# Editing a nanobody against pyruvate ferredoxin oxidoreductase

The surface this nanobody covers on pyruvate ferredoxin oxidoreductase, from a Rhodospirillaceae bacterium, spans helices, strands and loops. It combines nonpolar side chains, exposed backbone along a glycine-rich stretch, and scattered charges.

Target sequence: MELTEVRFAGSGGQGLILSARMLFRALSIEGKTAARSQGYEPTSRGGFCFSDVVAGQGDLDYPLSTSLDYLLALDQVGVAPSQHLLKKGALVIADGRLTPEPPTKNVDLYRAPLTDQAIAIGSIRVANIIGLGLMCGLGGICAKEALAKAIASETPKNFLELNLEALDVGFATVDELKAA

Starting nanobody: QVQLVESGGGSVQAGGSLRLSCAASGQTLSLKIMGWFRQAPGKEREGVAALKILPRRTYYADSVKGRFTVSLDNAKNTVYLQMNSLKPEDTALYYCAAGDPGFGDFLSPSSYSYWGQGTQVTVSA

This is the structural model for those sequences.
């Protein structure tokens, strides 16, 4: 049985749990088996926070990530705790503003201006969704259509249009990065 | 929208080597997986080797592990299958395949949307 292990990592308040839930829902819409886990370091300030999705065919009895295929690093605080879990050749997406020193060894690193893109379309709080779109577009974890449905089911009505725009920005960034 | 053209097939004696190539053209930016399949006369098409492009991962049928290596030249959009220590049982029509899902059983034909016309490999005893 082969597992695909995905981590959303950063600081509290960056929507890491929501992004993982959106991915989990999208995988379920496609009829795929997945499990989620999450955690944080208890600190007095916005410390390390993560949420993981483990997907595979068969029984997913133990959802803790042991070897990451994908990492979305939305803040530098998420790098050090995640770095030792990365497989060789893992896909790493790092925010250009908030993750200035991402993992570089034996990974496929993509630096993208997720925070700046989120601000440009109206809210810093959608950087996680832009990142989710970019990660799925590059790595093909699930289809854009399934992600759009998952976002619709997880998003209050008045934020839906912005969240779907953020997903579109993420997928459009795939084309820009691959064409270069 | 994607076209796949295989080359490198031919005849060799058992123990020999061949290298298959598959050039992809068209709308290739959406591809997530590329794979090699084979079909012997009277048998079902079976997965031989596959490559997930990003994150980079390789997959092999048990019957070819340690003998075959799949690789990708991303700049040329060309996937290769290096076949060493060939056996008469490897005789088949070899197909290149490509698809856009990034999750699934990559040795299953159902994961692939685009197929080449095949190149013959014949291994004599």
């Amino acid at each position: 049985m082969e597992l695909t292990e995905v981590r959303f990592a950063g600081s509290g308040g960056q929507g890491l749990i929501l992004s993982a839930r959106m991915l989990f829902r999208a995988l379920s819409i496609e009829g795929k088996t997945a499990a989620r886990s999450q955690g944080y370091e208890p600190t007095s300030r916005g410390g390390f926070c993560f949420s993981d999705v483990v997907a595979g065919q068969g029984d997913l009895d133990y959802p803790l990530s042991t070897s990451l295929d994908y990492l979305l690093a939305l803040d530098q605080v998420g790098v050090a705790p995640s770095q030792h879990l990365l497989k060789k050749g893992a896909l790493v997406i790092a925010d250009g503003r908030l993750t200035p020193e991402p993992p570089t060894k034996n990974v496929d690193l993509y630096r993208a201006p997720l925070t700046d893109q989120a601000i440009a379309i109206g809210s810093i709080r959608v950087a996680n969704i832009i990142g989710l779109g970019l990660m799925c577009g590059l790595g093909g974890i699930c289809a854009k259509e399934a992600l759009a449905k998952a976002i619709a089911s997880e998003t209050p009505k008045n934020f839906l249009e912005l969240n779907l725009e953020a997903l579109d920005v993420g997928f459009a960034t795939v084309d820009e990065l691959k064409a270069a | 929208q994607v076209q796949l053209v295989e080359s490198g097939g031919g005849s060799v004696q058992a123990g020999g080597s061949l290298r298959l190539s598959c050039a992809a053209s068209g709308q290739t930016l959406s591809l997530k997986i590329m794979g090699w399949f084979r079909q012997a006369p009277g048998k079902e098409r079976e997965g031989v080797a596959a490559l997930k492009i990003l994150p980079r991962r390789t997959y092999y049928a048990d019957s070819v592990k340690g003998r075959f290596t799949v690789s990708l030249d991303n700049a040329k959009n060309t996937v290769y299958l290096q076949m060493n220590s060939l056996k008469p049982e490897d005789t088949a029509l070899y197909y290149c395949a490509a698809g856009d899902p990034g999750f699934g059983d990559f040795l299953s034909p159902s994961s692939y949307s685009y197929w080449g016309q095949g190149t013959q490999v014949t291994v004599s005893a």

All structures and outcomes here are model predictions, so experiments might show something different. Residues are numbered sequentially along each chain, without an antibody numbering scheme.

The nanobody meets the target with its three binding loops, CDR1, CDR2 and CDR3. Each variant is made from the baseline, the best design so far, and its edits carry forward only if it improves on that design.

## P55Y

Once P55Y is made, the binder is predicted to grip the target far more loosely than the baseline does. In CDR2, Pro55 nestles against the target's Asp69, Tyr70, Ala90 and Leu91. With tyrosine there, the binder cannot be placed reliably. The large ring may not fit, or the loop may need proline's rigidity.

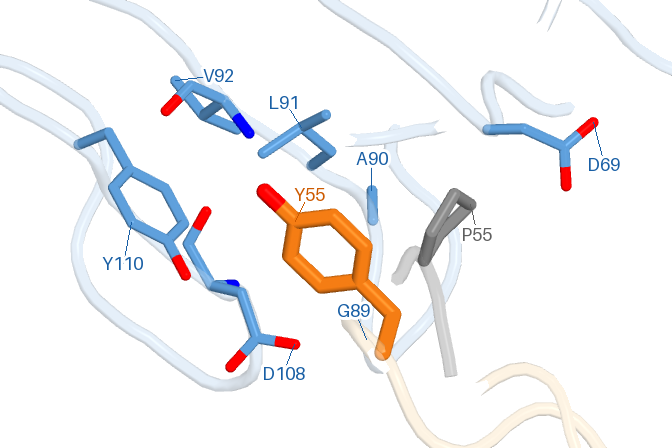
P55Y laid onto the baseline's pose, with the old side chain gray, the new one orange, and target residues including Asp69, Ala90 and Leu91 blue. Each close-up shows one of several predicted models, with close polar atoms joined by dashes; only those that persist from model to model count as bonds in the text.

## L29I+D105S

If the binder takes on L29I+D105S, its predicted engagement is greatly impaired. Leu29 in CDR1 rests on the target's Lys178 and hydrogen-bonds to it through the backbone, while Asp105 in CDR3 only grazes the target's Gln57. The variant has no dependable pose, and neither edit can be singled out.

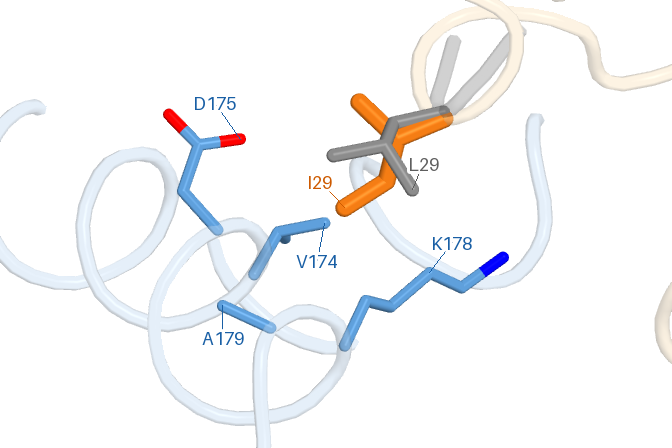
L29I beside the target's Val174, Asp175, Lys178 and Ala179.

## L54I

Computed binding by the L54I variant trails the baseline by a wide margin. Leu54 in CDR2 lies against the target's Leu91, Asp108, Tyr110 and Leu138. Isoleucine is the same size but branches closer to the backbone. The resulting complex is too uncertain for contacts to explain so large a loss.

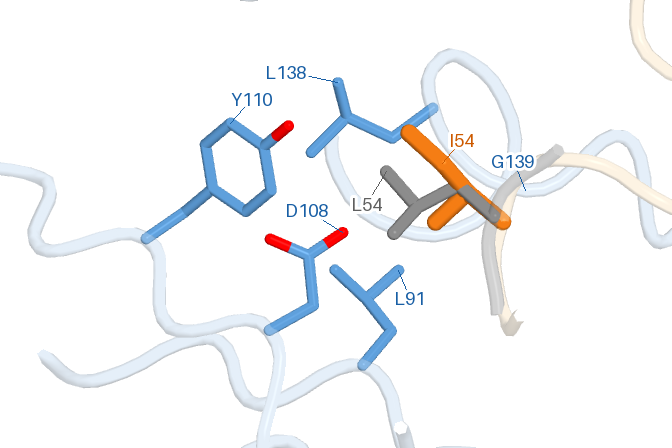
L54I among the target's Leu91, Asp108, Tyr110 and Leu138.

## R56K+D100Y

The modelled interface for R56K+D100Y is about as good as the baseline's, so neither edit is kept. Arg56 in CDR2 shares a backbone hydrogen bond with the target's Gly89, whereas lysine only brushes Gly89 and Asp108. Position 100 in CDR3 makes no lasting contact before or after. That backbone bond appears dispensable.

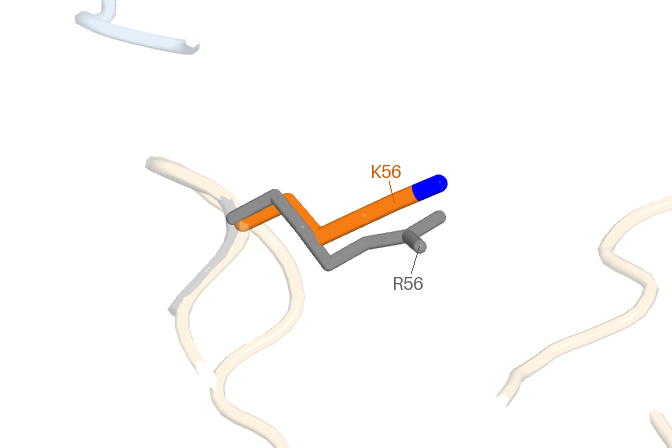
R56K, with no target residue near enough to draw.

## L31I+L54F

With L31I+L54F in place, the binder is expected to hold the target much more weakly. Leu31 in CDR1 hardly reaches the target's Lys178, while Leu54 sits on the patch around the target's Leu91 and Leu138. No trustworthy pose emerges. Crowding by phenylalanine is plausible, though this pair does not isolate it.

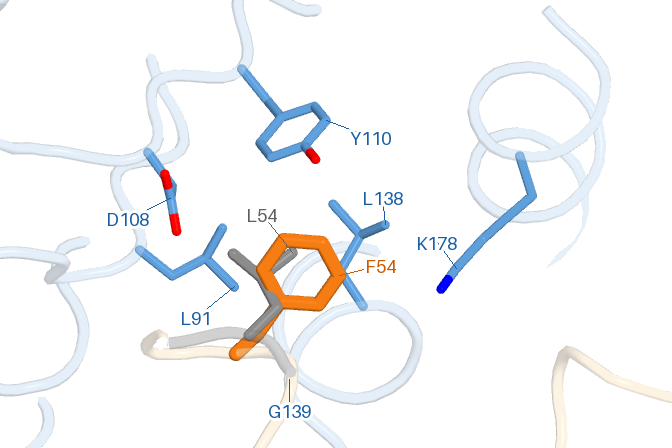
L54F with the target's Leu91, Asp108, Tyr110 and Leu138.

## P101R

Taking on P101R enhances the binder's predicted engagement. Pro101 in CDR3 only skims the target's Gly140, but arginine forms a salt bridge with the target's Glu30. Its long, positive side chain seems to exploit a charge that proline cannot reach.

Elsewhere, the binder's Phe103 gains contact with the target's Leu27 and Ile141, and Arg56 loses its backbone bond to the target's Gly89. This variant becomes the baseline.

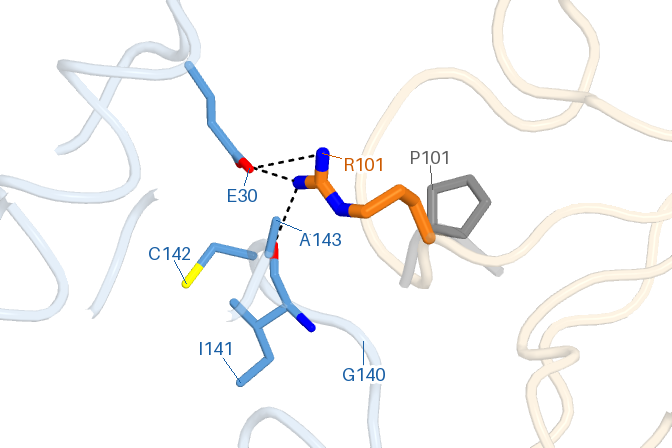
P101R with the target's Glu30 and the stretch from Gly140 to Ala143.

## L54I+R57Y

Predicted binding by L54I+R57Y surpasses the baseline, and both edits carry forward. Arg57 in CDR2 forms a salt bridge with the target's Asp69 and bonds to the backbone of Lys88, but it also presses against the like-charged Lys87. Tyrosine hydrogen-bonds to Asp69 and lies against both Asp69 and Lys87, which may relieve repulsion.

Ile54 keeps the target's Leu91 and Leu138 but gives up Asp108 and Tyr110, and Phe103 leaves the target's Leu27. L54I alone does badly in the starting design, so its effect may depend on Tyr57 or Arg101.

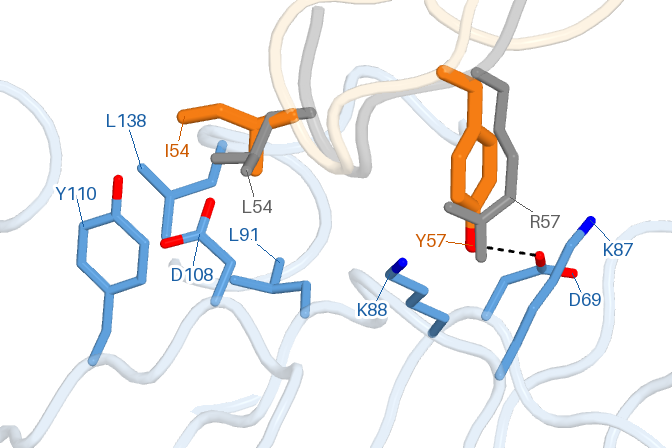
L54I+R57Y near the target's Asp69, Lys87, Leu91 and Leu138.

## Y57F+F103W

The computed interface for Y57F+F103W is far worse than the baseline's. Phenylalanine lacks the hydroxyl with which Tyr57 can bond to the target's Asp69. In CDR3, tryptophan enlarges a side chain already surrounded by the target's Thr4, Lys32, Ala55, Gly56 and Ile141. Either could hurt, and the binder's placement is too doubtful to tell.

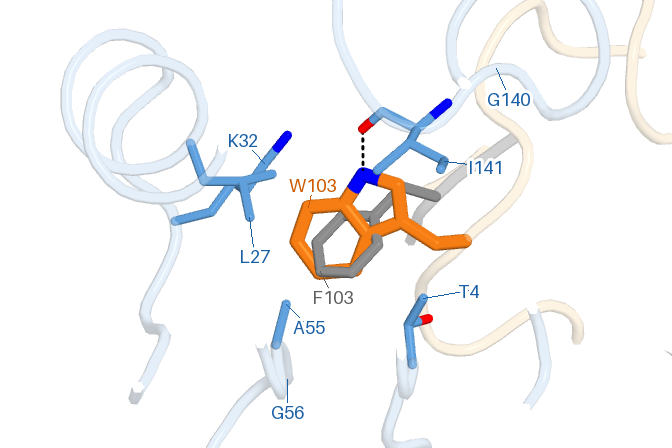
F103W amid target residues including Thr4, Lys32, Ala55 and Ile141.

## L31A+R101L

Once L31A+R101L is made, the predicted grip is looser. Position 31 has no stable contact in either form. Leu101 still touches the target's Cys142, but loses arginine's salt bridge to Glu30 and its hydrogen bond to the Ile141 backbone. These polar losses are the likelier cause, although the edits come together.

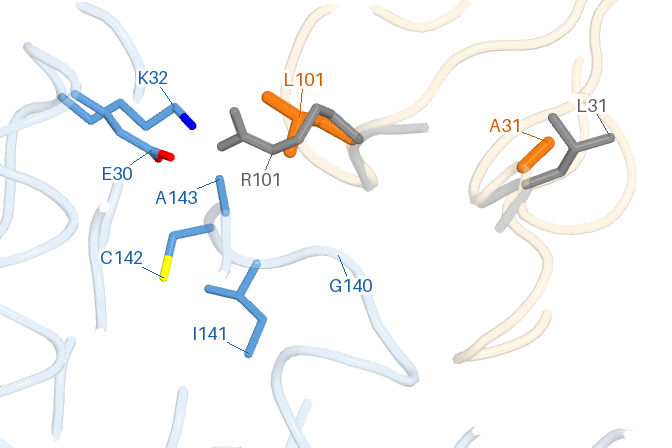
L31A+R101L, with target residues including Glu30, Ile141 and Cys142.

## L31I

If the binder takes on L31I alone, its engagement is expected to be preserved. Leu31 has no consistent partner in this baseline, and isoleucine merely grazes the target's Lys178. The edit is not kept, but its neutrality hints that L54F drives the loss in L31I+L54F, albeit on a different baseline.

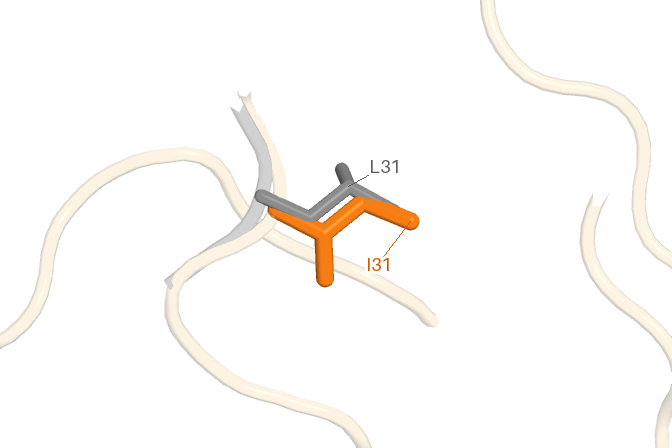
L31I, with no target residue within drawing range.

## G102K+F103L

Modelled binding by G102K+F103L falls far behind the baseline. Gly102 in CDR3 pairs backbone to backbone with the target's Gly140, and neighbouring Phe103 covers the patch around the target's Thr4 and Ile141. The variant finds no convincing pose. Such a close backbone approach may leave no room for lysine, though F103L could contribute.

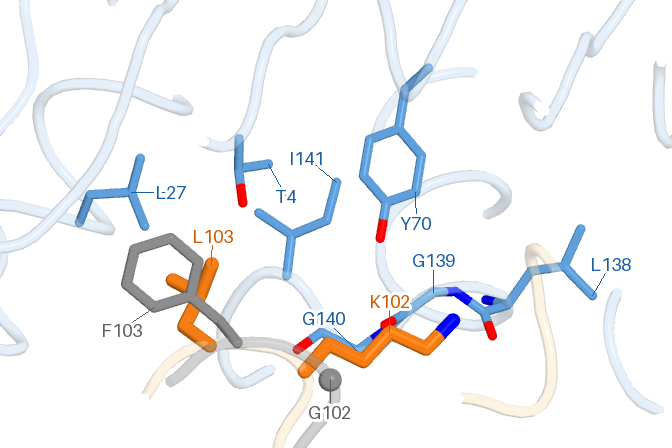
G102K+F103L laid onto the baseline's pose, near the target's Thr4, Gly140 and Ile141.

## K52R+R101K

For K52R+R101K, the predicted interface is much poorer. Lys52 in CDR2 hydrogen-bonds to the target's Tyr70 and the backbone of Gly139, while Arg101 engages the target's Glu30, Ile141 and Cys142. Both edits retain positive charge, yet the bound arrangement becomes uncertain. Reach and bonding geometry probably matter at one or both positions.

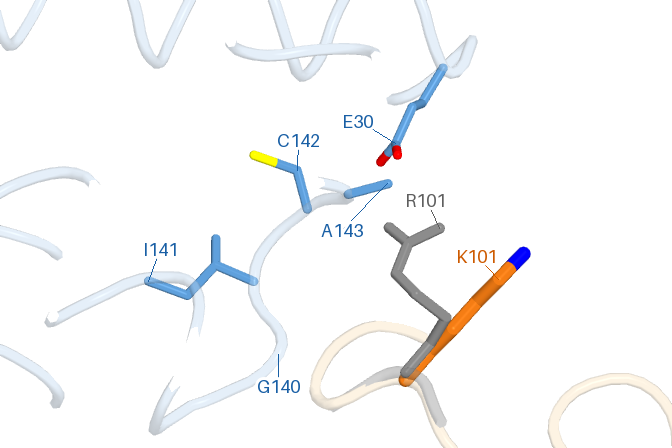
R101K beside the target's Glu30, Ile141 and Cys142.

## K32S+F103I

Once K32S+F103I is made, the binder is predicted to grip far more tightly, and this becomes the baseline. The binder's Lys32, in CDR1, bonds to the backbone of the target's Gly137 and lies along Leu138 to Gly140, but sits near the positive Lys178. Serine touches this area only lightly and removes the like charge. Ile103 retains the target's Thr4, Lys32 and Ile141 while releasing Ala55 and Gly56.

Elsewhere, Leu29 gains the target's Asp175 and Ala179, Leu31 gains a backbone hydrogen bond to the target's Lys178, and Arg101 loses its bond to the target's Ile141. Less repulsion may let CDR1 settle against the helix, but neither edit is tested alone.

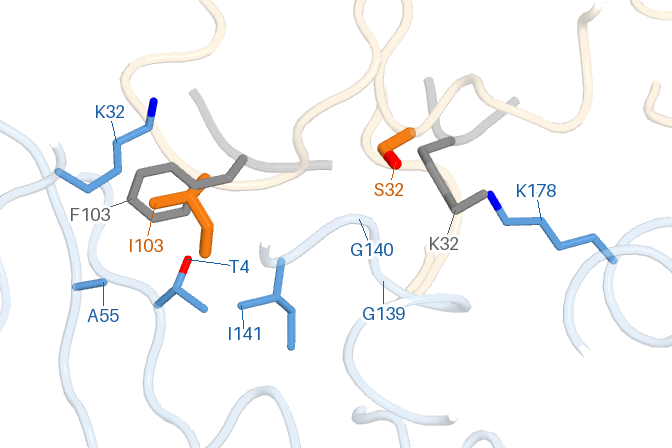
K32S+F103I with target residues including Thr4, Gly139, Ile141 and Lys178.

## L29K+Y59G

With L29K+Y59G, computed engagement is severely impaired. Lys29 keeps its contacts with the target's Lys178 but loses Asp175 and Ala179, and the binder's Leu31 loses its backbone bond. Glycine also removes Tyr59's contact with the target's Glu2. Packing thins in two places, and either may account for the drop.

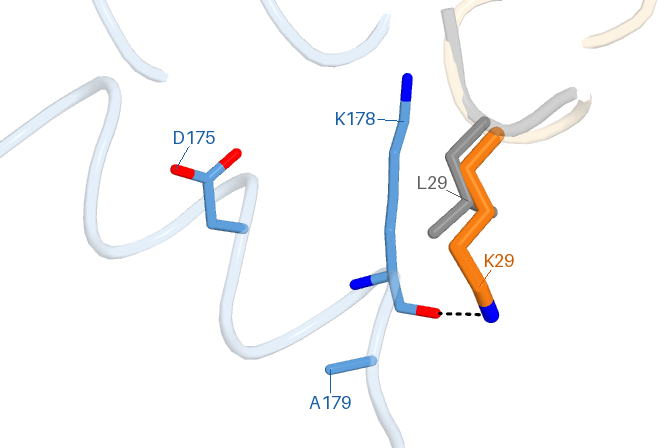
L29K beside the target's Asp175, Lys178 and Ala179.

## G102K+G104I

Predicted binding by G102K+G104I lags far behind the baseline. Gly102 supplies the backbone bond to the target's Gly140, and Gly104, also in CDR3, lightly brushes the target's Glu2 and Gln57. The new contacts cannot be read reliably. Both variants containing G102K fare badly, which suggests a need for glycine without isolating it.

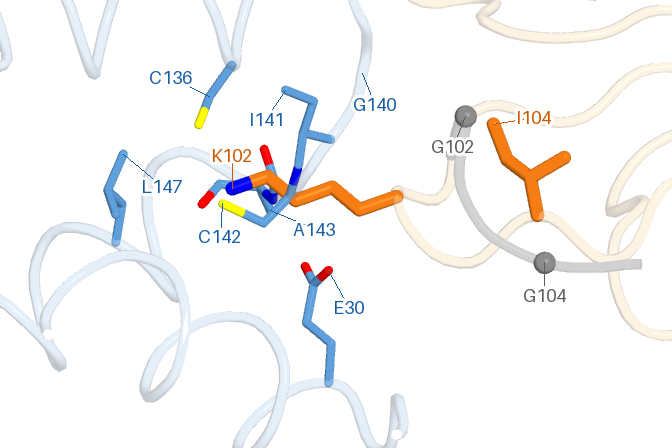
G102K+G104I laid onto the baseline's pose, near the target's Glu30, Gly140 and Ile141.

## L29S

The modelled interface for L29S is worse than the baseline's. Serine keeps the backbone hydrogen bond to the target's Lys178 but loses leucine's packing against Asp175, Lys178 and Ala179. The binder's Leu31 again loses its backbone bond. This single edit suggests that leucine's nonpolar bulk helps hold CDR1 on the helix.

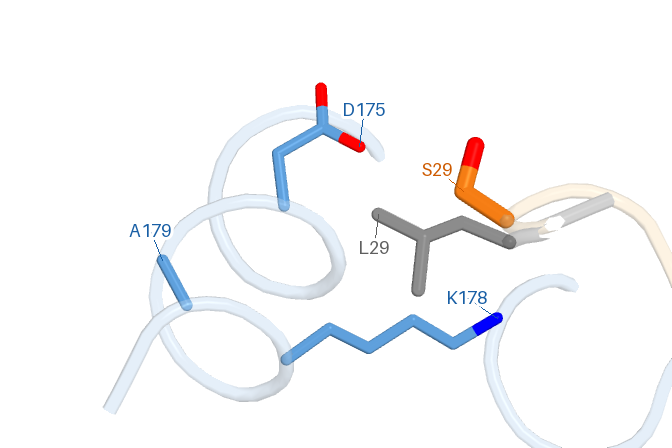
L29S facing the target's Asp175, Lys178 and Ala179.

## The resulting design: K32S+L54I+R57Y+P101R+F103I

The best design carries these five edits. It is predicted to bind far better than the starting nanobody, and its interface is modelled with confidence.

Final sequence: QVQLVESGGGSVQAGGSLRLSCAASGQTLSLSIMGWFRQAPGKEREGVAALKIIPRYTYYADSVKGRFTVSLDNAKNTVYLQMNSLKPEDTALYYCAAGDRGIGDFLSPSSYSYWGQGTQVTVSA

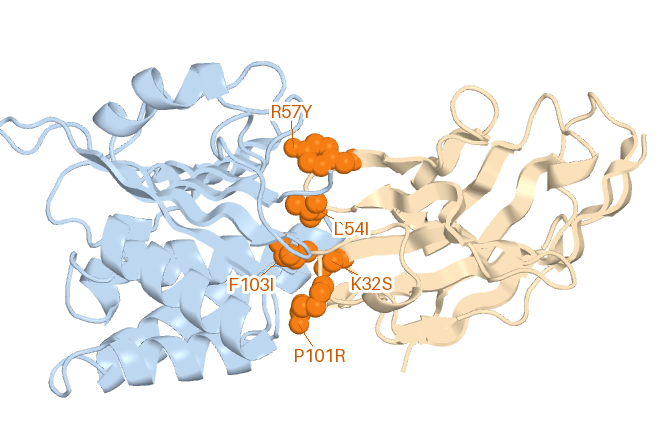
The whole final complex, with the target pale blue, the binder pale orange, and side chains that differ from the start as orange spheres.

## What this target wants from a binder

In CDR1, the predictions favor leucine at 29 against the target's Asp175, Lys178 and Ala179, with backbone bonds from binder positions 29 and 31 to Lys178. They also favor a small, neutral serine at 32, at least alongside Ile103.

In CDR2, they favor Lys52 bonding to the target's Tyr70, an aliphatic residue at 54 on the target's Leu91 and Leu138, and proline at 55. Paired with Ile54, Tyr57 offers an uncharged hydrogen bond to the target's Asp69 beside Lys87, while Tyr59 covers the target's Glu2.

In CDR3, they favor arginine at 101 for the target's Glu30, the only gain traced to a single edit. Glycine at 102 pairs with the target's Gly140, and isoleucine at 103 fits against the target's Thr4, Lys32 and Ile141.

The predictions argue against tyrosine at binder position 55 and polar replacements for Leu29. Less directly, they discourage extra bulk at 54, 102 or 103, replacing Lys52 or Arg101, and placing positive charge beside the target's Lys87 or Lys178.